Engineer: The target is the toxin RelG: MYKIIFTQRALKDWEKLSRENQNRIAKKLKEYAEEPLKYARKLINPKIGTYRFRIGDYRVIFDVNGENIVILRIGHRKEIYK
The starting antibody Fv, numbered sequentially along each chain, is: VH: EVQLVESGGGLIQPGGSLRLSCAASGFTFPFTLMSWVRQAPGKGLEWVSVIVADFAIQYADSVKGRFTISRDNSKNTLYLQMSSLRAEDTAVYYCARFRSGTIHYWGQGTMVTVSS VL: DIQMTQSPFTLSASVGDRVTITCRASQSIGNDLNWYQQKPGKAPKLLIYAASSLQSGVPSRFSGSESGTDFTLTISSLQPEDFATYYCQQNYNIQYTFGQGTKVEIK

Structure prediction before any mutation:
């Protein structure tokens, strides 16, 4: 099982989310961590990270380091790539 | 008003185990960033661990593999399970709530003494 | 890890003095620096966040500033209740680190 690790930037992103979105994203991240590559897409432009999860209108950008999913950014699809 | 009340400290032999608890009230506890910070007698502050929601966890190198942070959101309680305790783990352990990357709220602390 | 080097370790001052405590980060951390006050037998209390922002309820005699990797806590006119130990702490990355503390003592 992969472990989820937040960067400080991802923690700041997390705290801006509504409680409803925090709950939704937490449930999906726990599910996705069982098989991260099954649910992930590799980003074509890796400027902000290597992979993303899609959770409704939200995106979670991450790298994989060993058995760690390193969360880099969390945000709305309209804002996160800017 | 935010309150954090630690408990579970005490005297323990080296190699022993102890579980600290922190009862939280006055805020919406689930999905918050919670942390443990410790202070050895007469020494400075040392961050121990952080938990985001119930799944994203990081530890200071000095406690990795020996300590486990956890939470029970139904009880608004944060835990620190300590095992393989050493003399250098002797400290007051503070429960802490992060907000905006900063520790805005600290508990009163609970003392753990590891001694033969 | 980001090391926070705090100076002085101990400072003796009189009521009414201007007191300055410095904290140096081992790398650039932007304004991701907090200051805490701790009185004997008590939990720490947040004074300043984001290098220079005063926490609610903290007297205006406290201020913070930054220049590059150097951060300064200033008490413009020391009061009897300000005798305490002061810690800086970086929140730029998650391996949070504190300075070693500055004890402000009455002269």
């Amino acid at each position: 099982m992969y472990k989820i690790i937040f960067t400080q930037r991802a923690l700041k992103d997390w705290e801006k989310l509504s409680r409803e979105n925090q709950n939704r994203i937490a449930k999906k991240l726990k599910e996705y961590a069982e098989e991260p590559l099954k649910y992930a897409r590799k980003l074509i432009n890796p400027k902000i990270g290597t992979y993303r999860f899609r959770i409704g209108d939200y995106r979670v950008i991450f790298d994989v380091n060993g058995e760690n999913i390193v969360i880099l950014r969390i945000g709305h699809r309209k804002e996160i790539y800017k | 008003e935010v309150q954090l009340v630690e408990s579970g400290g005490g005297l323990i032999q080296p190699g022993g185990s102890l579980r600290l608890s922190c009862a939280a009230s006055g805020f919406t506890f689930p999905f918050t960033l919670m942390s443990w910070v410790r202070q050895a007698p007469g020494k400075g502050l040392e961050w121990v661990s952080v938990i985001v929601a119930d799944f994203a966890i990081q530890y200071a190198d000095s406690v990795k593999g020996r300590f486990t942070i956890s939470r029970d959101n139904s009880k608004n309680t944060l835990y620190l399970q300590m095992s393989s305790l050493r003399a250098e783990d002797t400290a007051v352990y503070y429960c802490a709530r992060f907000r905006s990357g900063t520790i805005h709220y600290w508990g009163q602390g609970t003392m753990v003494t590891v001694s033969s | 890890d980001i090391q926070m080097t705090q100076s002085p370790f101990t400072l003796s001052a009189s009521v009414g003095d201007r007191v300055t405590i410095t904290c140096r980060a081992s790398q650039s951390i932007g304004n991701d620096l907090n200051w805490y006050q701790q009185k004997p037998g008590k939990a720490p209390k947040l004074l300043i966040y984001a290098a220079s922002s005063l926490q609610s309820g903290v007297p205006s005699r406290f201020s913070g500033s930054e220049s590059g990797t150097d951060f300064t806590l200033t008490i413009s006119s020391l009061q009897p209740e300000d005798f305490a130990t002061y810690y800086c702490q970086q929140n730029y990355n998650i391996q949070y680190t504190f300075g070693q503390g500055t004890k402000v003592e009455i002269k």
How does it sit?

Analyst: Every structure and outcome here is a model's prediction, not a measurement. In CDR-H2, heavy-chain Phe55 nestles among target Ile4, Phe6, Trp14, Ala26, Leu29 and Lys30, while heavy-chain Asp54 pairs with that lysine. CDR-H1 lies against the target's helices, and CDR-L3 meets target Gln8. This design is our first reference.

Engineer: What about leucine in place of heavy-chain Val52, with asparagine in place of light-chain Tyr92 and leucine in place of light-chain Tyr96?

Analyst: Predicted affinity is lower. Leu52 keeps target Phe6 and Trp14 but loses Leu11. Leu96 cannot supply tyrosine's hydrogen bond to target Gln8, and Asn92 remains peripheral. The three swaps can't be judged separately.

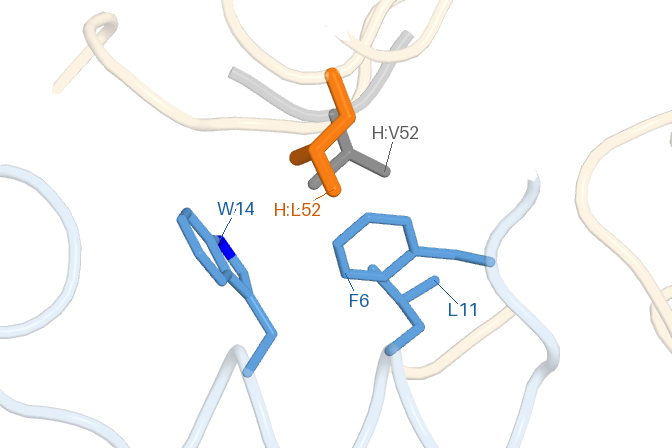
Leucine in place of heavy-chain Val52, with the old side chain gray, the new one orange, and target Phe6, Leu11 and Trp14 blue. Dashes in these pictures mark polar contacts in a single prediction; only those that persist from model to model count as bonds in the text.

Engineer: And aspartate in place of heavy-chain Thr28?

Analyst: This mutant scores above the reference and replaces it. In CDR-H1, threonine only rests against target Arg19, whereas aspartate forms a salt bridge, the likely source of the gain.

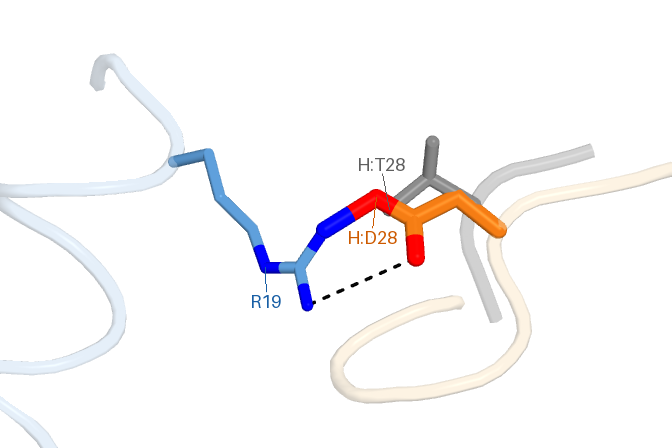
Aspartate in place of heavy-chain Thr28, beside target Arg19.

Engineer: Arginine in place of light-chain Tyr96?

Analyst: It scores below the reference. Arginine still hydrogen-bonds to target Gln8, but heavy-chain Ser100 and light-chain Ile94 lose their contacts with that residue. Tyrosine's ring may help organize this corner.

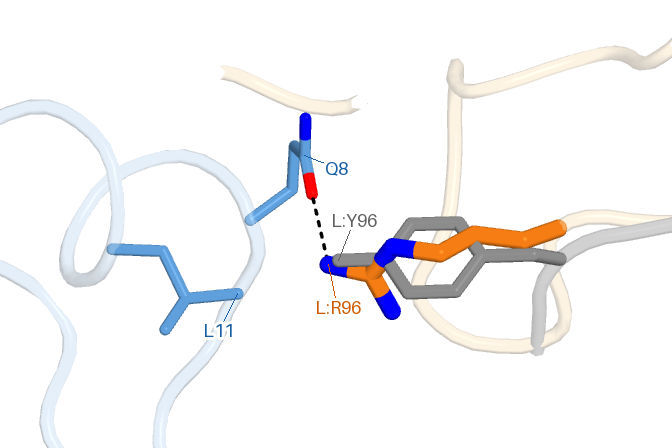
Arginine in place of light-chain Tyr96, near target Gln8 and Leu11.

Engineer: Suppose we put threonine in place of heavy-chain Asp28, glutamate in place of heavy-chain Asp54 and lysine in place of light-chain Asn91?

Analyst: Predicted affinity is far lower. Thr28 gives up the salt bridge to target Arg19, which probably explains part of the drop. Glu54 still pairs with target Lys30 and Lys91 keeps the backbone hydrogen bond to Gln8, though neighboring contacts with Gln8 disappear.

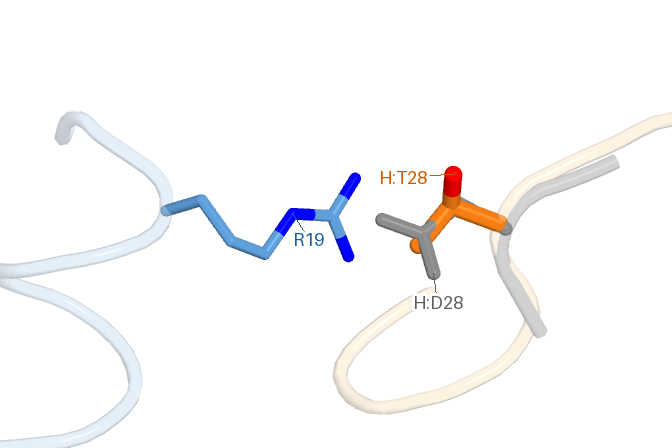
Threonine in place of heavy-chain Asp28, beside target Arg19.

Engineer: How does valine do in place of heavy-chain Ala56?

Analyst: Modelled affinity is lower. Alanine sits against Phe6 on the target's strand, while valine only grazes Ile4 and Ile5, and heavy-chain Gln58 slips off Ile5. The branched side chain seems too bulky here.

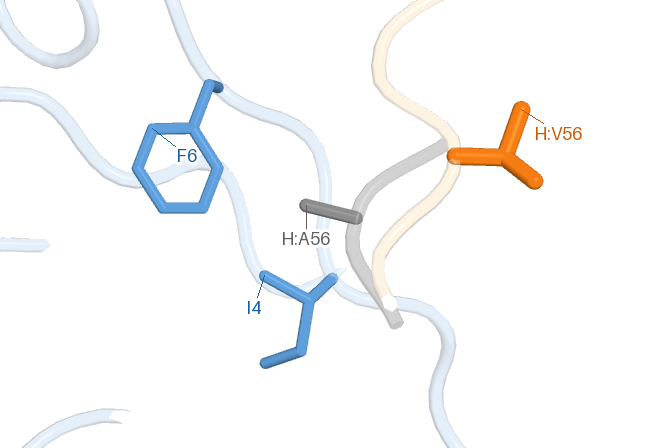
Valine in place of heavy-chain Ala56, near target Ile4 and Phe6.

Engineer: Asparagine in place of heavy-chain Gln58, plus arginine in place of light-chain Gln55?

Analyst: The pair scores above the reference and is carried forward. The contacts don't explain why: Asn58 loses glutamine's packing on target Ile5 and its hydrogen bond to the Phe6 backbone, and light-chain position 55 has no lasting target contact either way.

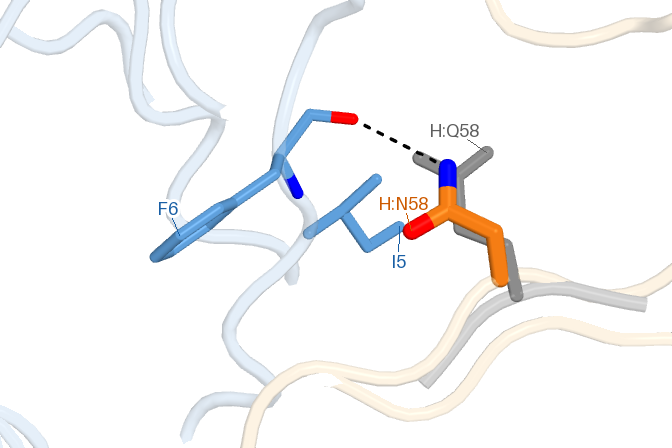
Asparagine in place of heavy-chain Gln58, near target Ile5 and Phe6.

Engineer: What does valine in place of light-chain Asn91 do?

Analyst: Predicted affinity is essentially unchanged, so the reference stays. This CDR-L3 residue hydrogen-bonds to target Gln8 through its backbone, which valine can do too.

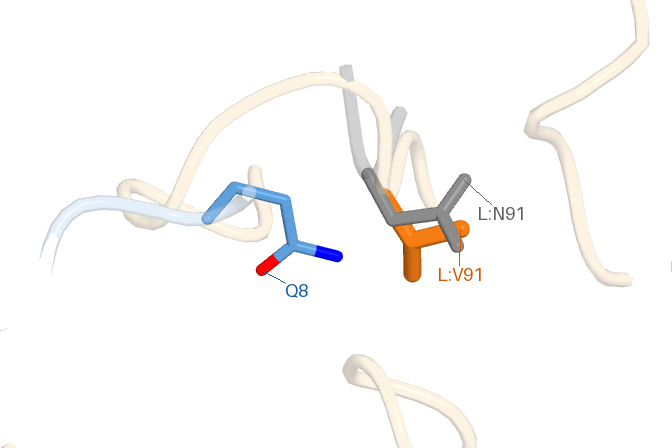
Valine in place of light-chain Asn91, beside target Gln8.

Engineer: Take three heavy-chain swaps: threonine in place of Asp28, tyrosine in place of Phe31 and alanine in place of Val52.

Analyst: That mutant scores far below the reference. Thr28 trades the salt bridge with target Arg19 for a hydrogen bond. Ala52 loses target Phe6 and hardly reaches Trp14, while Tyr31 keeps phenylalanine's contacts with Arg19 and Asn23. Lost charge pairing and thinner hydrophobic packing may both contribute.

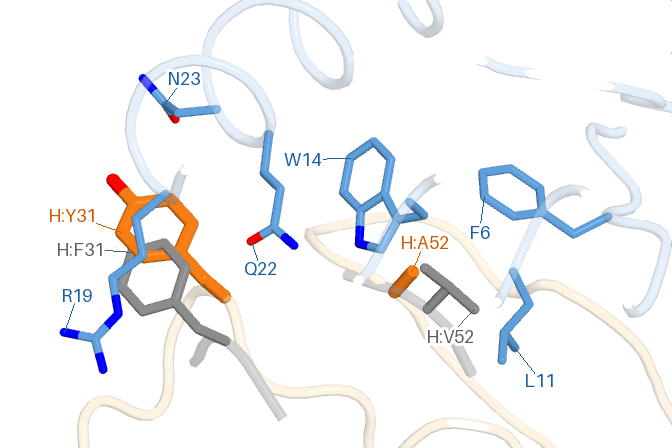
Tyrosine in place of heavy-chain Phe31 and alanine in place of heavy-chain Val52, with target Phe6, Trp14, Arg19 and Asn23.

Engineer: Glycine in place of heavy-chain Ala56?

Analyst: It scores about level, and alanine stays. In this reference alanine just brushes target Ile4, and glycine brushes Ile4 and Phe6. Given valine's result, being small seems to be what counts.

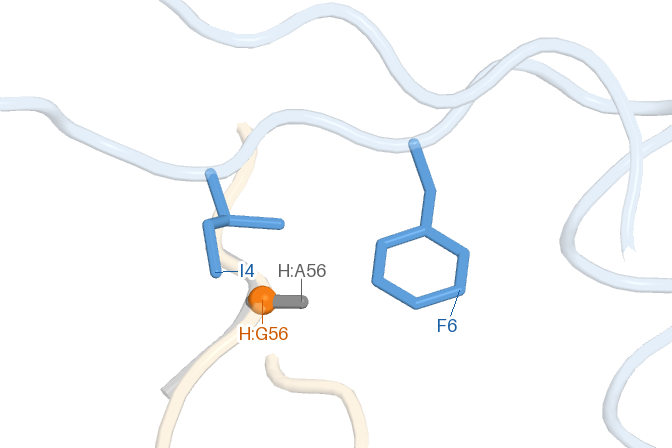
Glycine in place of heavy-chain Ala56, near target Ile4 and Phe6.

Engineer: What about alanine in place of heavy-chain Leu33, leucine in place of heavy-chain Phe98 and valine in place of light-chain Asn91?

Analyst: Predicted affinity is higher, and all three enter the reference. Both heavy-chain positions give up close packing on target Leu11, yet heavy-chain Phe31 gains packing on target Trp14 and Gln22, plus a backbone hydrogen bond to Trp14. Smaller side chains may let CDR-H1 settle closer. Val91 keeps its backbone bond and was neutral alone, which points toward the heavy-chain pair without separating them.

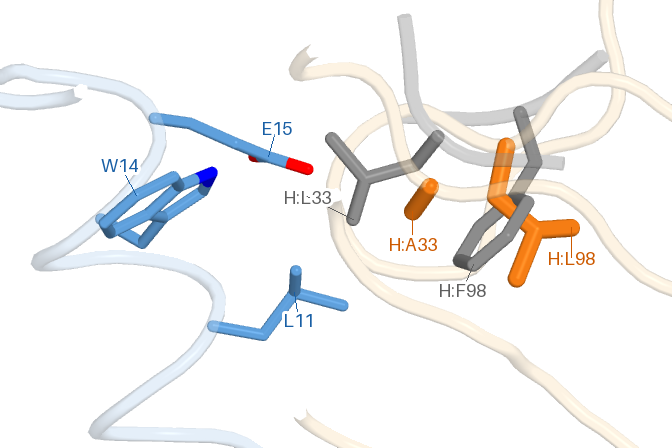
Alanine in place of heavy-chain Leu33 and leucine in place of heavy-chain Phe98, near target Leu11, Trp14 and Glu15.

Engineer: Aspartate in place of heavy-chain Gly101, with lysine in place of light-chain Asn93?

Analyst: Computed affinity is much lower. In CDR-H3, Asp101 presses on target Gln8, which glycine only skims, and heavy-chain Ser100 loses its backbone hydrogen bond there. Lys93 loses asparagine's faint contact with Gln8. Crowding is plausible, but either swap could be responsible.

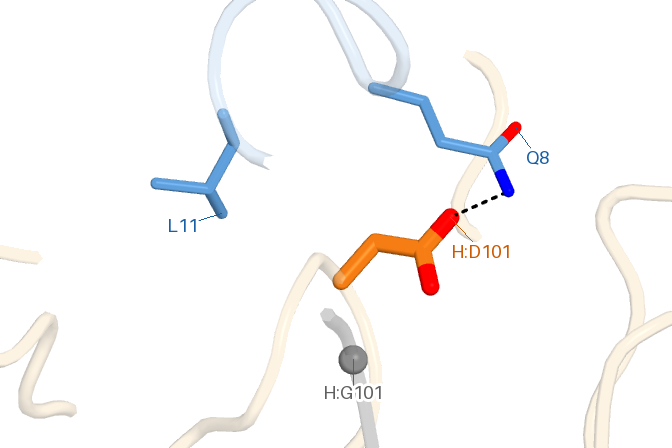
Aspartate in place of heavy-chain Gly101, near target Gln8 and Leu11.

Engineer: And asparagine in place of light-chain Ile94?

Analyst: It scores well below the reference. Isoleucine packs against target Phe6, whereas asparagine lies on Ile5, and light-chain Asp32 loses its salt bridge to target Lys12. A short polar side chain probably suits this hydrophobic stretch poorly.

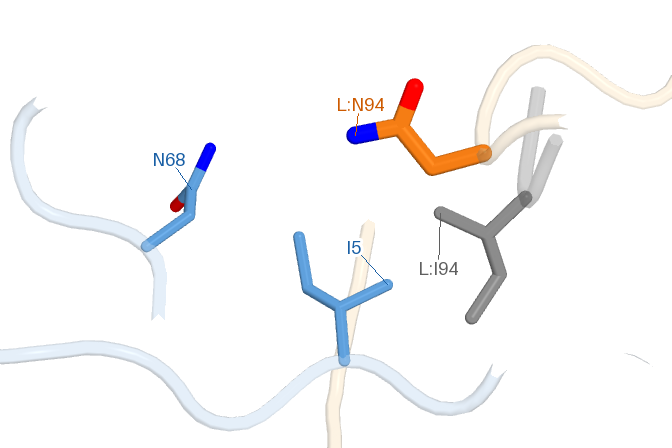
Asparagine in place of light-chain Ile94, with the old binder laid onto the new pose, near target Ile5 and Asn68.

Engineer: Leucine in place of heavy-chain Arg99?

Analyst: Predicted affinity is lower. Both residues make only glancing contact with target Glu15, so direct contacts explain little. Arginine may offer longer-range attraction to that glutamate, or support the shape of CDR-H3.

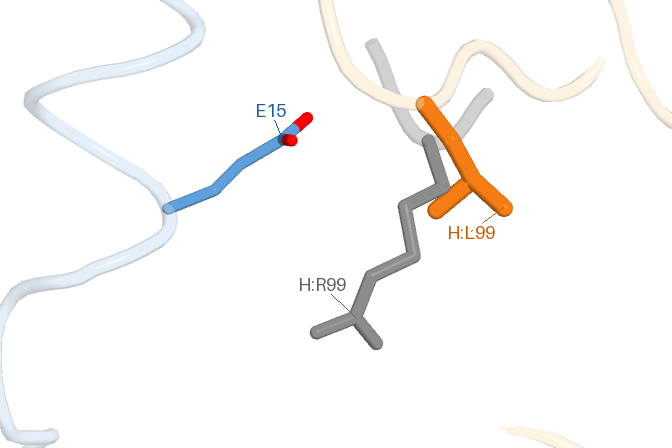
Leucine in place of heavy-chain Arg99, near target Glu15.

Engineer: How about methionine in place of light-chain Ile94?

Analyst: This one scores above the reference and takes over. Methionine keeps target Phe6 and adds Ile5, perhaps because its flexible hydrophobic chain can lie along the strand. Heavy-chain Asn58 also gains a hydrogen bond to target Lys3, although CDR-H2 loses some packing on Trp14.

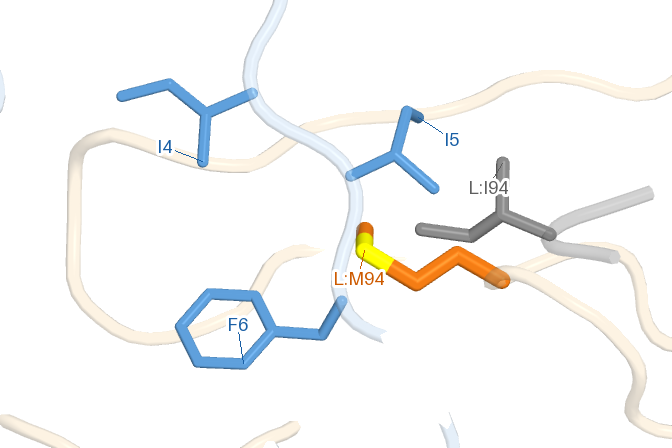
Methionine in place of light-chain Ile94, with the old binder laid onto the new pose, near target Ile4, Ile5 and Phe6.

Engineer: Serine in place of heavy-chain Asp54, together with phenylalanine in place of light-chain Met94?

Analyst: Expected affinity is far lower. Serine forfeits the salt bridge to target Lys30, and the rigid Phe94 ring keeps target Ile5 but loses Phe6. Either loss, or both, could account for it.

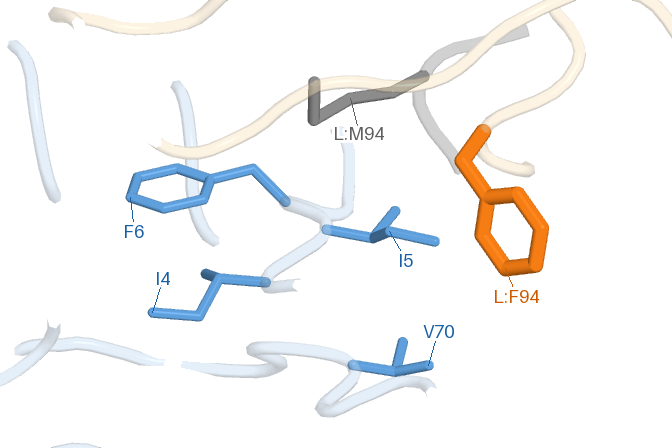
Phenylalanine in place of light-chain Met94, near target Ile4, Ile5, Phe6 and Val70.

Engineer: Aspartate in place of heavy-chain Asn58?

Analyst: The mutant scores below the reference. The hydrogen bond to target Lys3 becomes a salt bridge, but light-chain Asp32 and Val91 come off target Gln8, and light-chain Asn93 comes off Ile5. Those losses may outweigh the new charge pair.

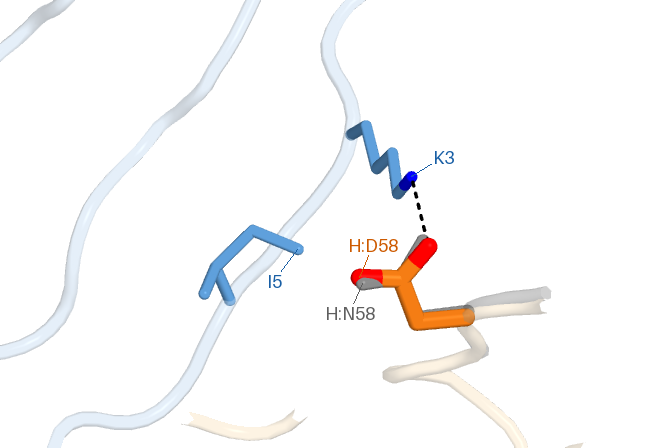
Aspartate in place of heavy-chain Asn58, near target Lys3 and Ile5.

Engineer: Which design comes out best overall?

Analyst: The reference carrying light-chain Met94: VH: EVQLVESGGGLIQPGGSLRLSCAASGFDFPFTAMSWVRQAPGKGLEWVSVIVADFAINYADSVKGRFTISRDNSKNTLYLQMSSLRAEDTAVYYCARLRSGTIHYWGQGTMVTVSS VL: DIQMTQSPFTLSASVGDRVTITCRASQSIGNDLNWYQQKPGKAPKLLIYAASSLRSGVPSRFSGSESGTDFTLTISSLQPEDFATYYCQQVYNMQYTFGQGTKVEIK
It also keeps heavy-chain Asp28, Ala33, Asn58 and Leu98, and light-chain Arg55 and Val91. Its interface is confidently modelled, and its predicted affinity is far higher than the starting design's.

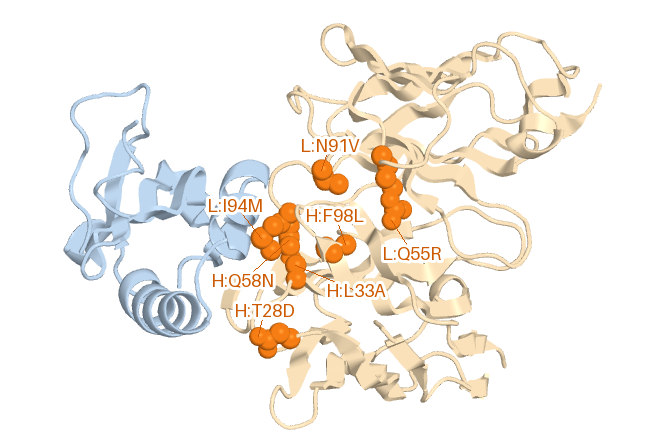
The whole final complex, with the target pale blue, the binder pale orange and side chains that differ from the start as orange spheres.

Engineer: So what does this target want from a binder?

Analyst: The predictions favor a hydrophobic center flanked by acidic residues. Heavy-chain Phe55 and Val52 cover the patch around target Phe6, and heavy-chain Phe31 lies against Trp14, though none was varied alone. Heavy-chain Asp28 and Asp54 pair with target Arg19 and Lys30, with clearer evidence for Asp28. Along the target's strand, the predictions favor flexible, hydrophobic methionine at light-chain 94, a small residue at heavy-chain 56, and asparagine over aspartate at heavy-chain 58. Smaller side chains at heavy-chain 33 and 98 do well together.

Avoid bulk at heavy-chain 56, a short polar residue at light-chain 94, and leucine in place of heavy-chain Arg99. Keep light-chain Tyr96, and be wary of adding charges around target Gln8, since every mutant that does so scores below its reference.